Q: What is the target, and where does the binder sit?

A: It is a halobacterial output domain-containing protein from Haladaptatus, possibly just one domain of it. The site spans a helical stretch, a neighboring strand and the loops beside them.

Q: These are the starting sequences.

Target: MTSGDQFEPSTKTVNSLAIVEAVANREGVPALQLQPPLYEAVDPDALDTLLTTERSVSQSPITIQFEYAGYRIIVDSDDEFRIE

Minibinder: SLLYARLRQITIDLLLGFAKAQAKNGGRNFPRSLTITFGIDDDDVFRANRDALIDVAKKYPDNVTFDDKNREITITAKDAKVAKEIAEEIEALR

How is each substitution in the binder judged?

A: Each variant is compared with the working design, the best so far. Structures and outcomes alike are computed predictions, with no lab measurement behind them.

Q: After Leu7Trp, in the first helix, how does binding compare with the working design?

A: It is predicted to be comparable. Leucine rests against the target's Pro61 and Ile62, while tryptophan keeps only Ile62. The extra bulk seems tolerated, but is not carried forward.

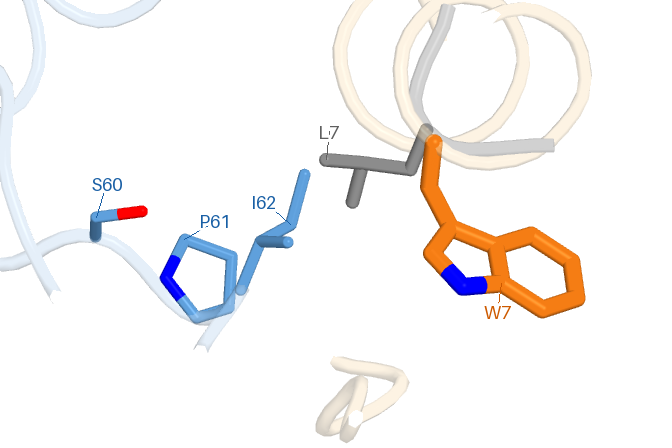
Leu7Trp beside target Ser60, Pro61 and Ile62, with the old side chain gray, the new one orange and target residues blue. The close-ups each come from a single predicted structure, whose polar contacts are dashed; the text goes by what most predictions agree on, which may be fewer bonds.

Q: Does Lys24Arg, further along that helix, make a better binder?

A: No, the prediction is much the same. Lysine grazes the target's Tyr39 and arginine lies more fully against it, but binder Leu3 leaves target Pro61. Lysine stays.

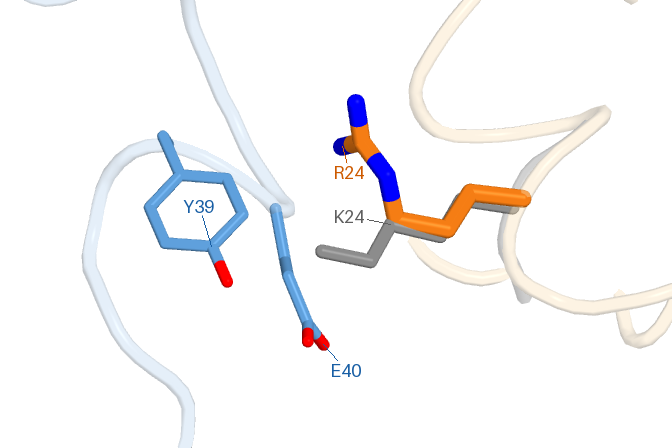
Lys24Arg near target Tyr39 and Glu40.

Q: Is binding gained or reduced with Pro31Val, in a loop?

A: Neither, as modelled. Proline's contact with the target's Ala41 gives way to a faint brush with Glu67, suggesting that contact is dispensable in this design. Proline stays.

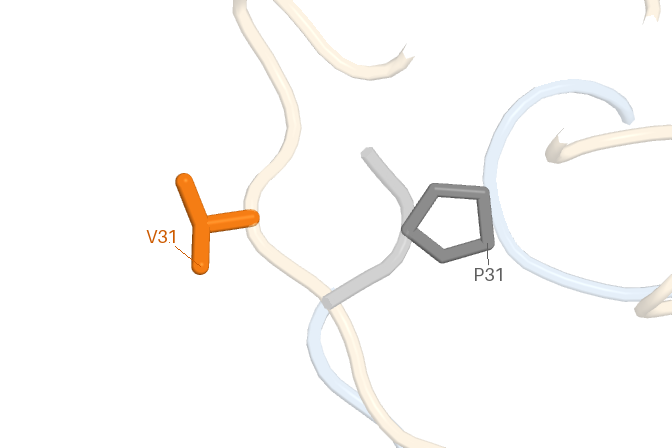
Pro31Val, with the old binder laid onto the new pose and no target residue near enough to draw.

Q: Is Asn25His, in the loop after the first helix, a gain-of-affinity substitution?

A: No, predicted affinity is about the same. Asparagine hardly reaches the target's Glu40, whereas histidine lies against it and forms a hydrogen bond. Binder Phe30 loses target Pro36, however, which may offset that. Asparagine stays.

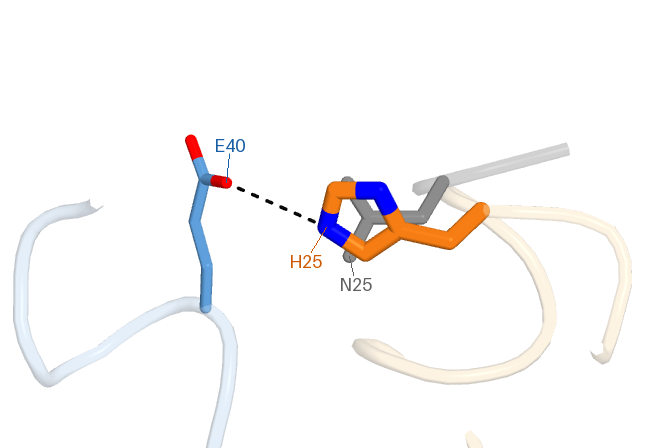
Asn25His beside target Glu40.

Q: What happens to affinity with Ile36Thr, in the first strand?

A: Predicted affinity falls, so isoleucine stays. It packs against the target's Ile62, while threonine instead hydrogen-bonds to the backbone of Thr63. That bond probably does not repay the loss of nonpolar bulk.

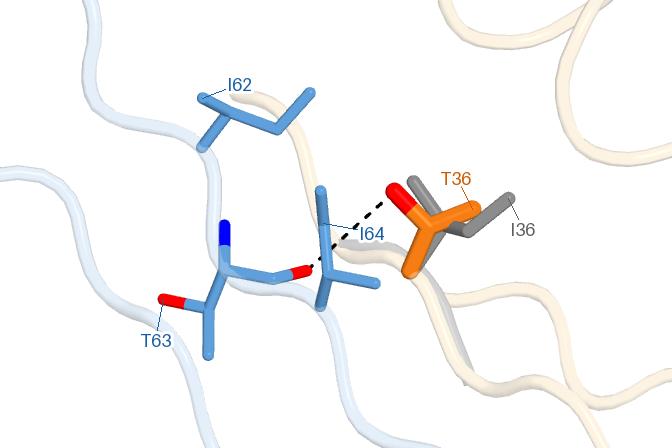
Ile36Thr beside target Ile62, Thr63 and Ile64.

Q: Is Arg32Gln, in the same strand, bad news for binding?

A: It is neither good nor bad in the prediction. Arginine leans on the target's Glu67, which glutamine only skims, so the positive charge appears unnecessary here. The working design is still the starting sequence.

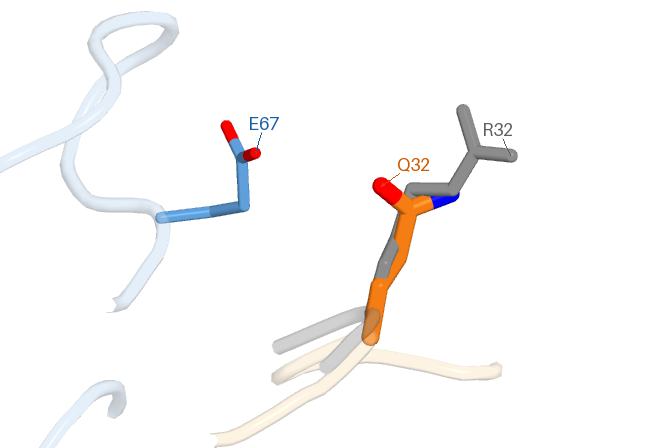
Arg32Gln near target Glu67.

Q: Following Leu14Lys, in the first helix, how does binding compare?

A: It is predicted to be far worse. Leucine nestles against the target's Ala46 and Ile64, whereas with lysine the complex cannot be placed with confidence. Burying a charge in this nonpolar patch is the likely cost. Leucine stays.

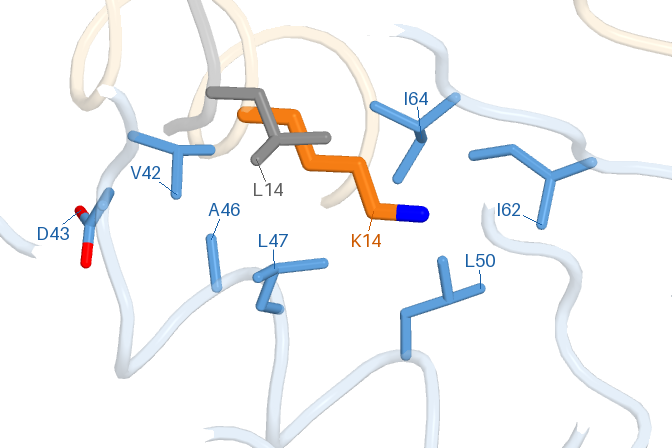
Leu14Lys laid onto the earlier design's pose, with target residues including Ala46, Leu47, Leu50 and Ile64.

Q: Does Leu3Val, at the start of that helix, improve the binder?

A: No, it is computed to be about equal. The side chain exchanges the target's Pro61 for Val57, apparently one nonpolar contact for another of similar worth. Valine is not kept.

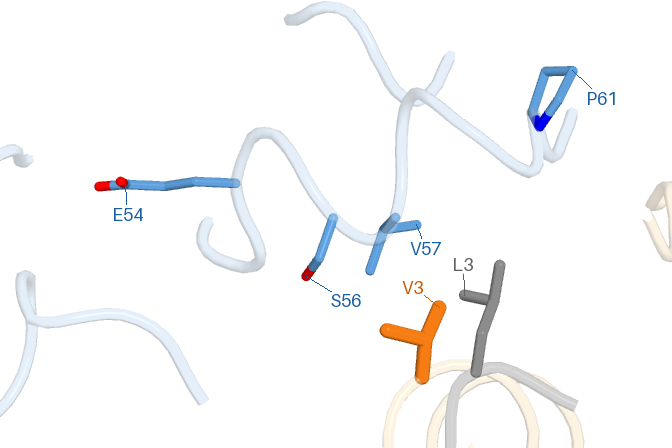
Leu3Val near target Val57 and Pro61.

Q: Is binding gained or reduced with Ala21Arg, late in the first helix?

A: Gained, according to the prediction. Alanine touches only the target's Glu40. Arginine stretches along Tyr39, Glu40, Val42 and Asp43, and hydrogen-bonds to the backbone of Tyr39 and Val42. Its long reach and positive, hydrogen-donating tip probably suit this acidic stretch. This variant becomes the working design.

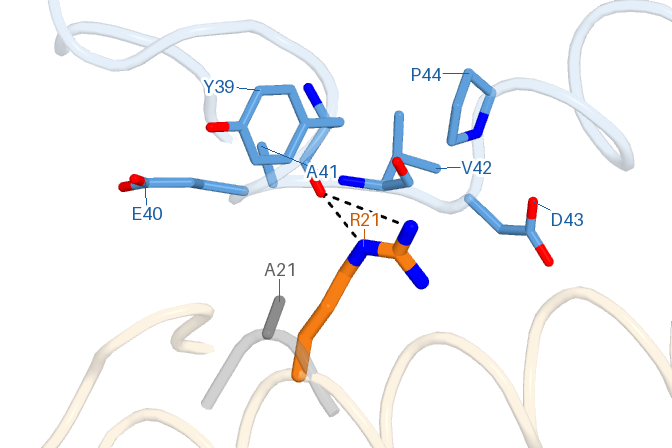
Ala21Arg beside the target segment from Tyr39 to Pro44.

Q: Is Arg21His a gain-of-affinity substitution?

A: No, it reduces predicted affinity. Histidine keeps the target's Tyr39 and Glu40, including the bond to the Tyr39 backbone, but loses Val42 and Asp43. It seems too short to span the segment, and arginine stays.

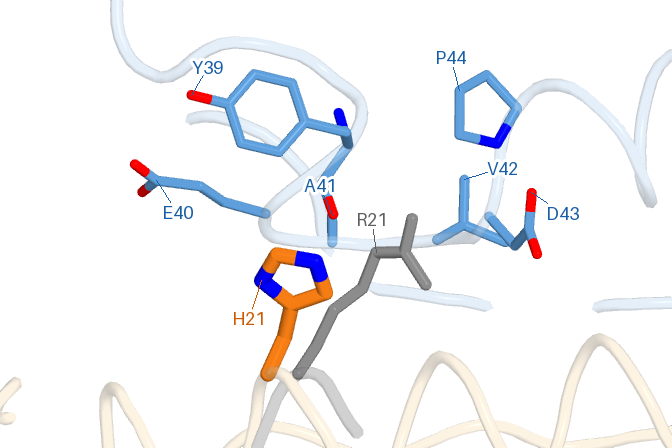
Arg21His beside the target segment from Tyr39 to Pro44.

Q: What happens to affinity when Pro31Leu enters the loop?

A: Modelled affinity falls, and proline stays. In this working design proline only grazes the target's Glu40 and Ala41, while leucine settles against Ala41. The contacts do not explain the decline, or why valine was harmless in the earlier design.

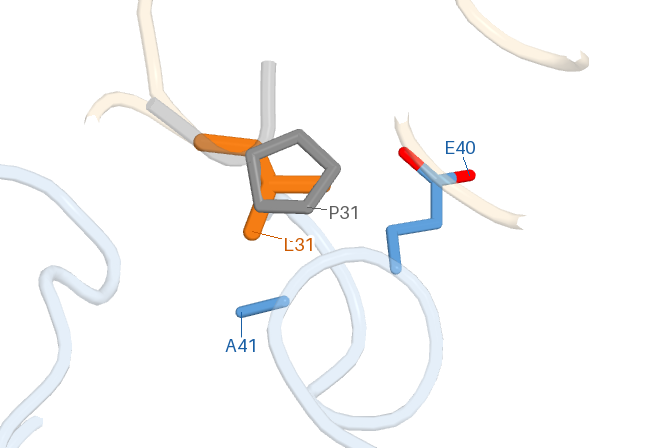
Pro31Leu near target Glu40 and Ala41.

Q: Is Arg21Asp bad news for binding?

A: Yes, the prediction is worse. Both of arginine's bonds to the target backbone vanish, leaving slight contact with Tyr39, Val42 and Asp43. Aspartate is short, cannot donate those bonds and is probably repelled by the nearby acids. Arginine stays.

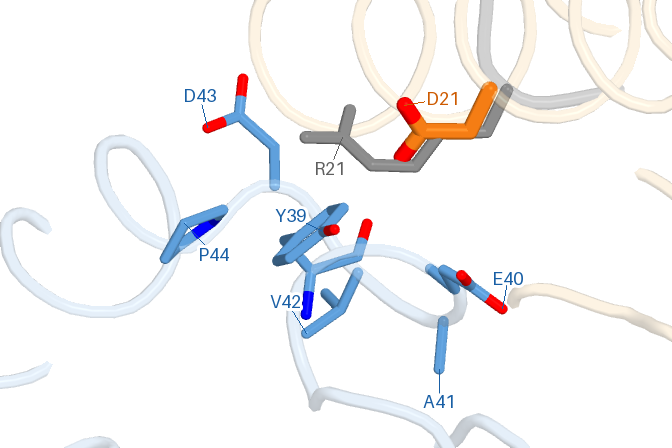
Arg21Asp beside the target segment from Tyr39 to Pro44.

Q: With Gly17Arg, one helical turn before position 21, how does binding compare?

A: It is predicted to be far worse. Glycine has no lasting target contact. The new arginine forms a salt bridge with the target's Asp43, but binder Arg21 no longer packs against Val42 or Asp43. The two arginines may compete for the same space. Glycine stays.

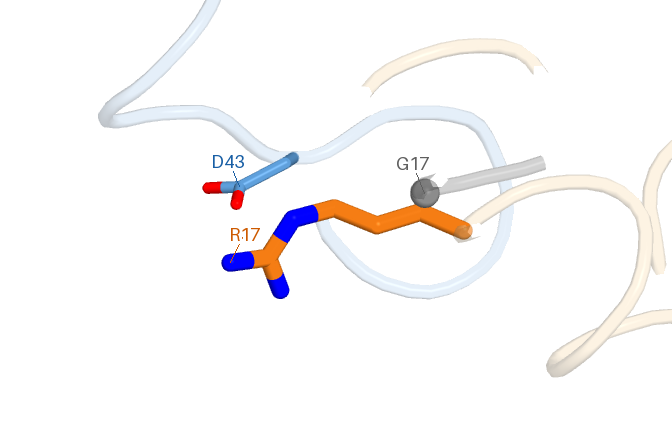
Gly17Arg beside target Asp43.

Q: Does Leu14Ile make a better binder?

A: No, a worse one in the prediction. Both side chains meet the target's Ala46 and Ile64, so the contacts alone give no explanation. Isoleucine branches closer to the backbone, which may suit the helix or the patch less well. Leucine stays.

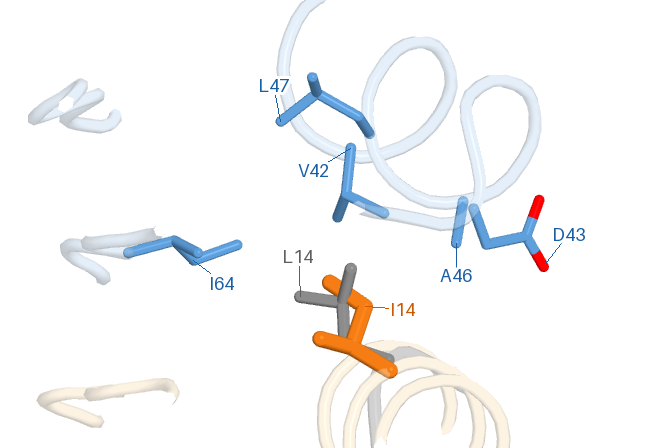
Leu14Ile with target residues including Ala46, Leu47 and Ile64.

Q: Is binding gained or reduced with Leu3Tyr?

A: Gained, by a large predicted margin. Leucine now rests on the target's Val57, while tyrosine lies against Thr53. Elsewhere, binder Leu14 adds target Leu47, and binder Gln22 and Ser33 form hydrogen bonds with target Ala41 and Glu67, respectively. Binder Phe30, Arg32 and Ile36 lose contacts. The large ring may reseat the whole binder in a way that valine did not. This variant becomes the working design.

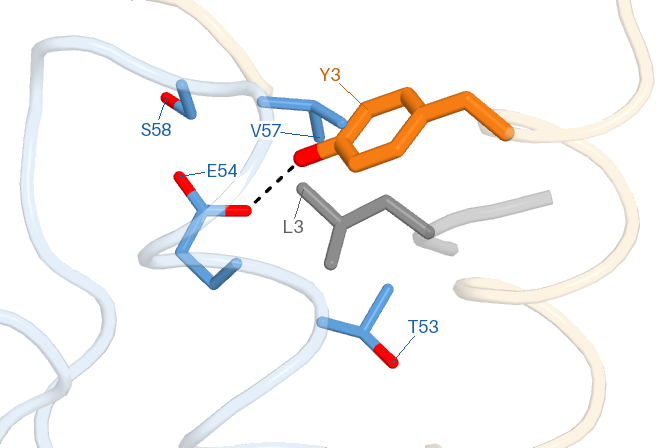
Leu3Tyr near target Thr53, Glu54, Val57 and Ser58, with the old binder laid onto the new pose.

Q: Is Leu7Thr a gain-of-affinity substitution?

A: No, predicted affinity drops. Threonine still touches the target's Ile62, but the contacts just gained by binder Leu14, Gln22 and Ser33 disappear, and a new salt bridge from binder Arg32 to target Glu67 does not compensate. Since tryptophan was tolerated earlier, this position probably needs nonpolar bulk. Leucine stays.

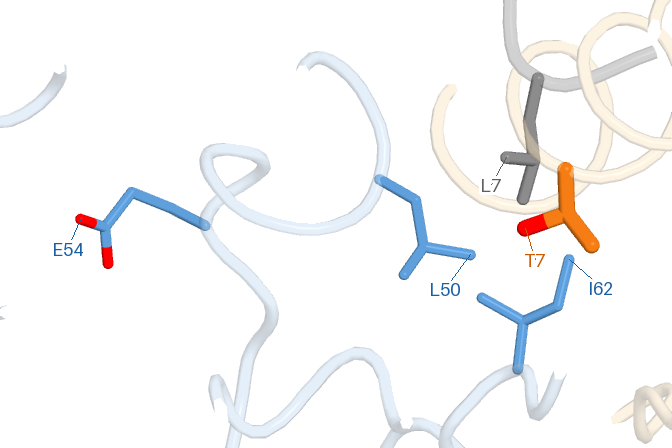
Leu7Thr near target Leu50, Glu54 and Ile62.

Q: Which design comes out best overall?

A: The one carrying Ala21Arg and Leu3Tyr. It is predicted to bind far better than the start, with a confidently modelled interface.

Final design: SLYYARLRQITIDLLLGFAKRQAKNGGRNFPRSLTITFGIDDDDVFRANRDALIDVAKKYPDNVTFDDKNREITITAKDAKVAKEIAEEIEALR

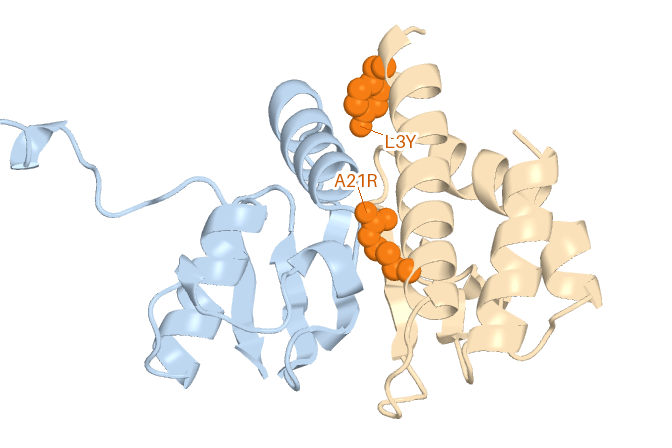
The final complex, with the target pale blue, the binder pale orange and the side chains of Leu3Tyr and Ala21Arg as orange spheres.

Q: What does this target want from a binder?

A: The predictions favor a helix with a nonpolar face: binder Leu7 on target Ile62, Ile10 on Thr49 and Leu50, and Leu14 on Ala46, Leu47 and Ile64. Flanking that face, they favor tyrosine at position 3, against target Thr53, and arginine at 21, long enough to bond with the target backbone at both Tyr39 and Val42.

Alongside, binder Thr35 and Thr37 pair backbone to backbone with target Gln65 and Thr63, while binder Leu34 and Phe38 cover target Phe66 and Ile62.

In the binder, the predictions disfavor threonine at 7 or 36, lysine or even isoleucine at 14, histidine or aspartate at 21, leucine at 31, and arginine replacing Gly17 next to Arg21. An extra hydrogen bond or salt bridge is no sure gain when other contacts are lost to make it.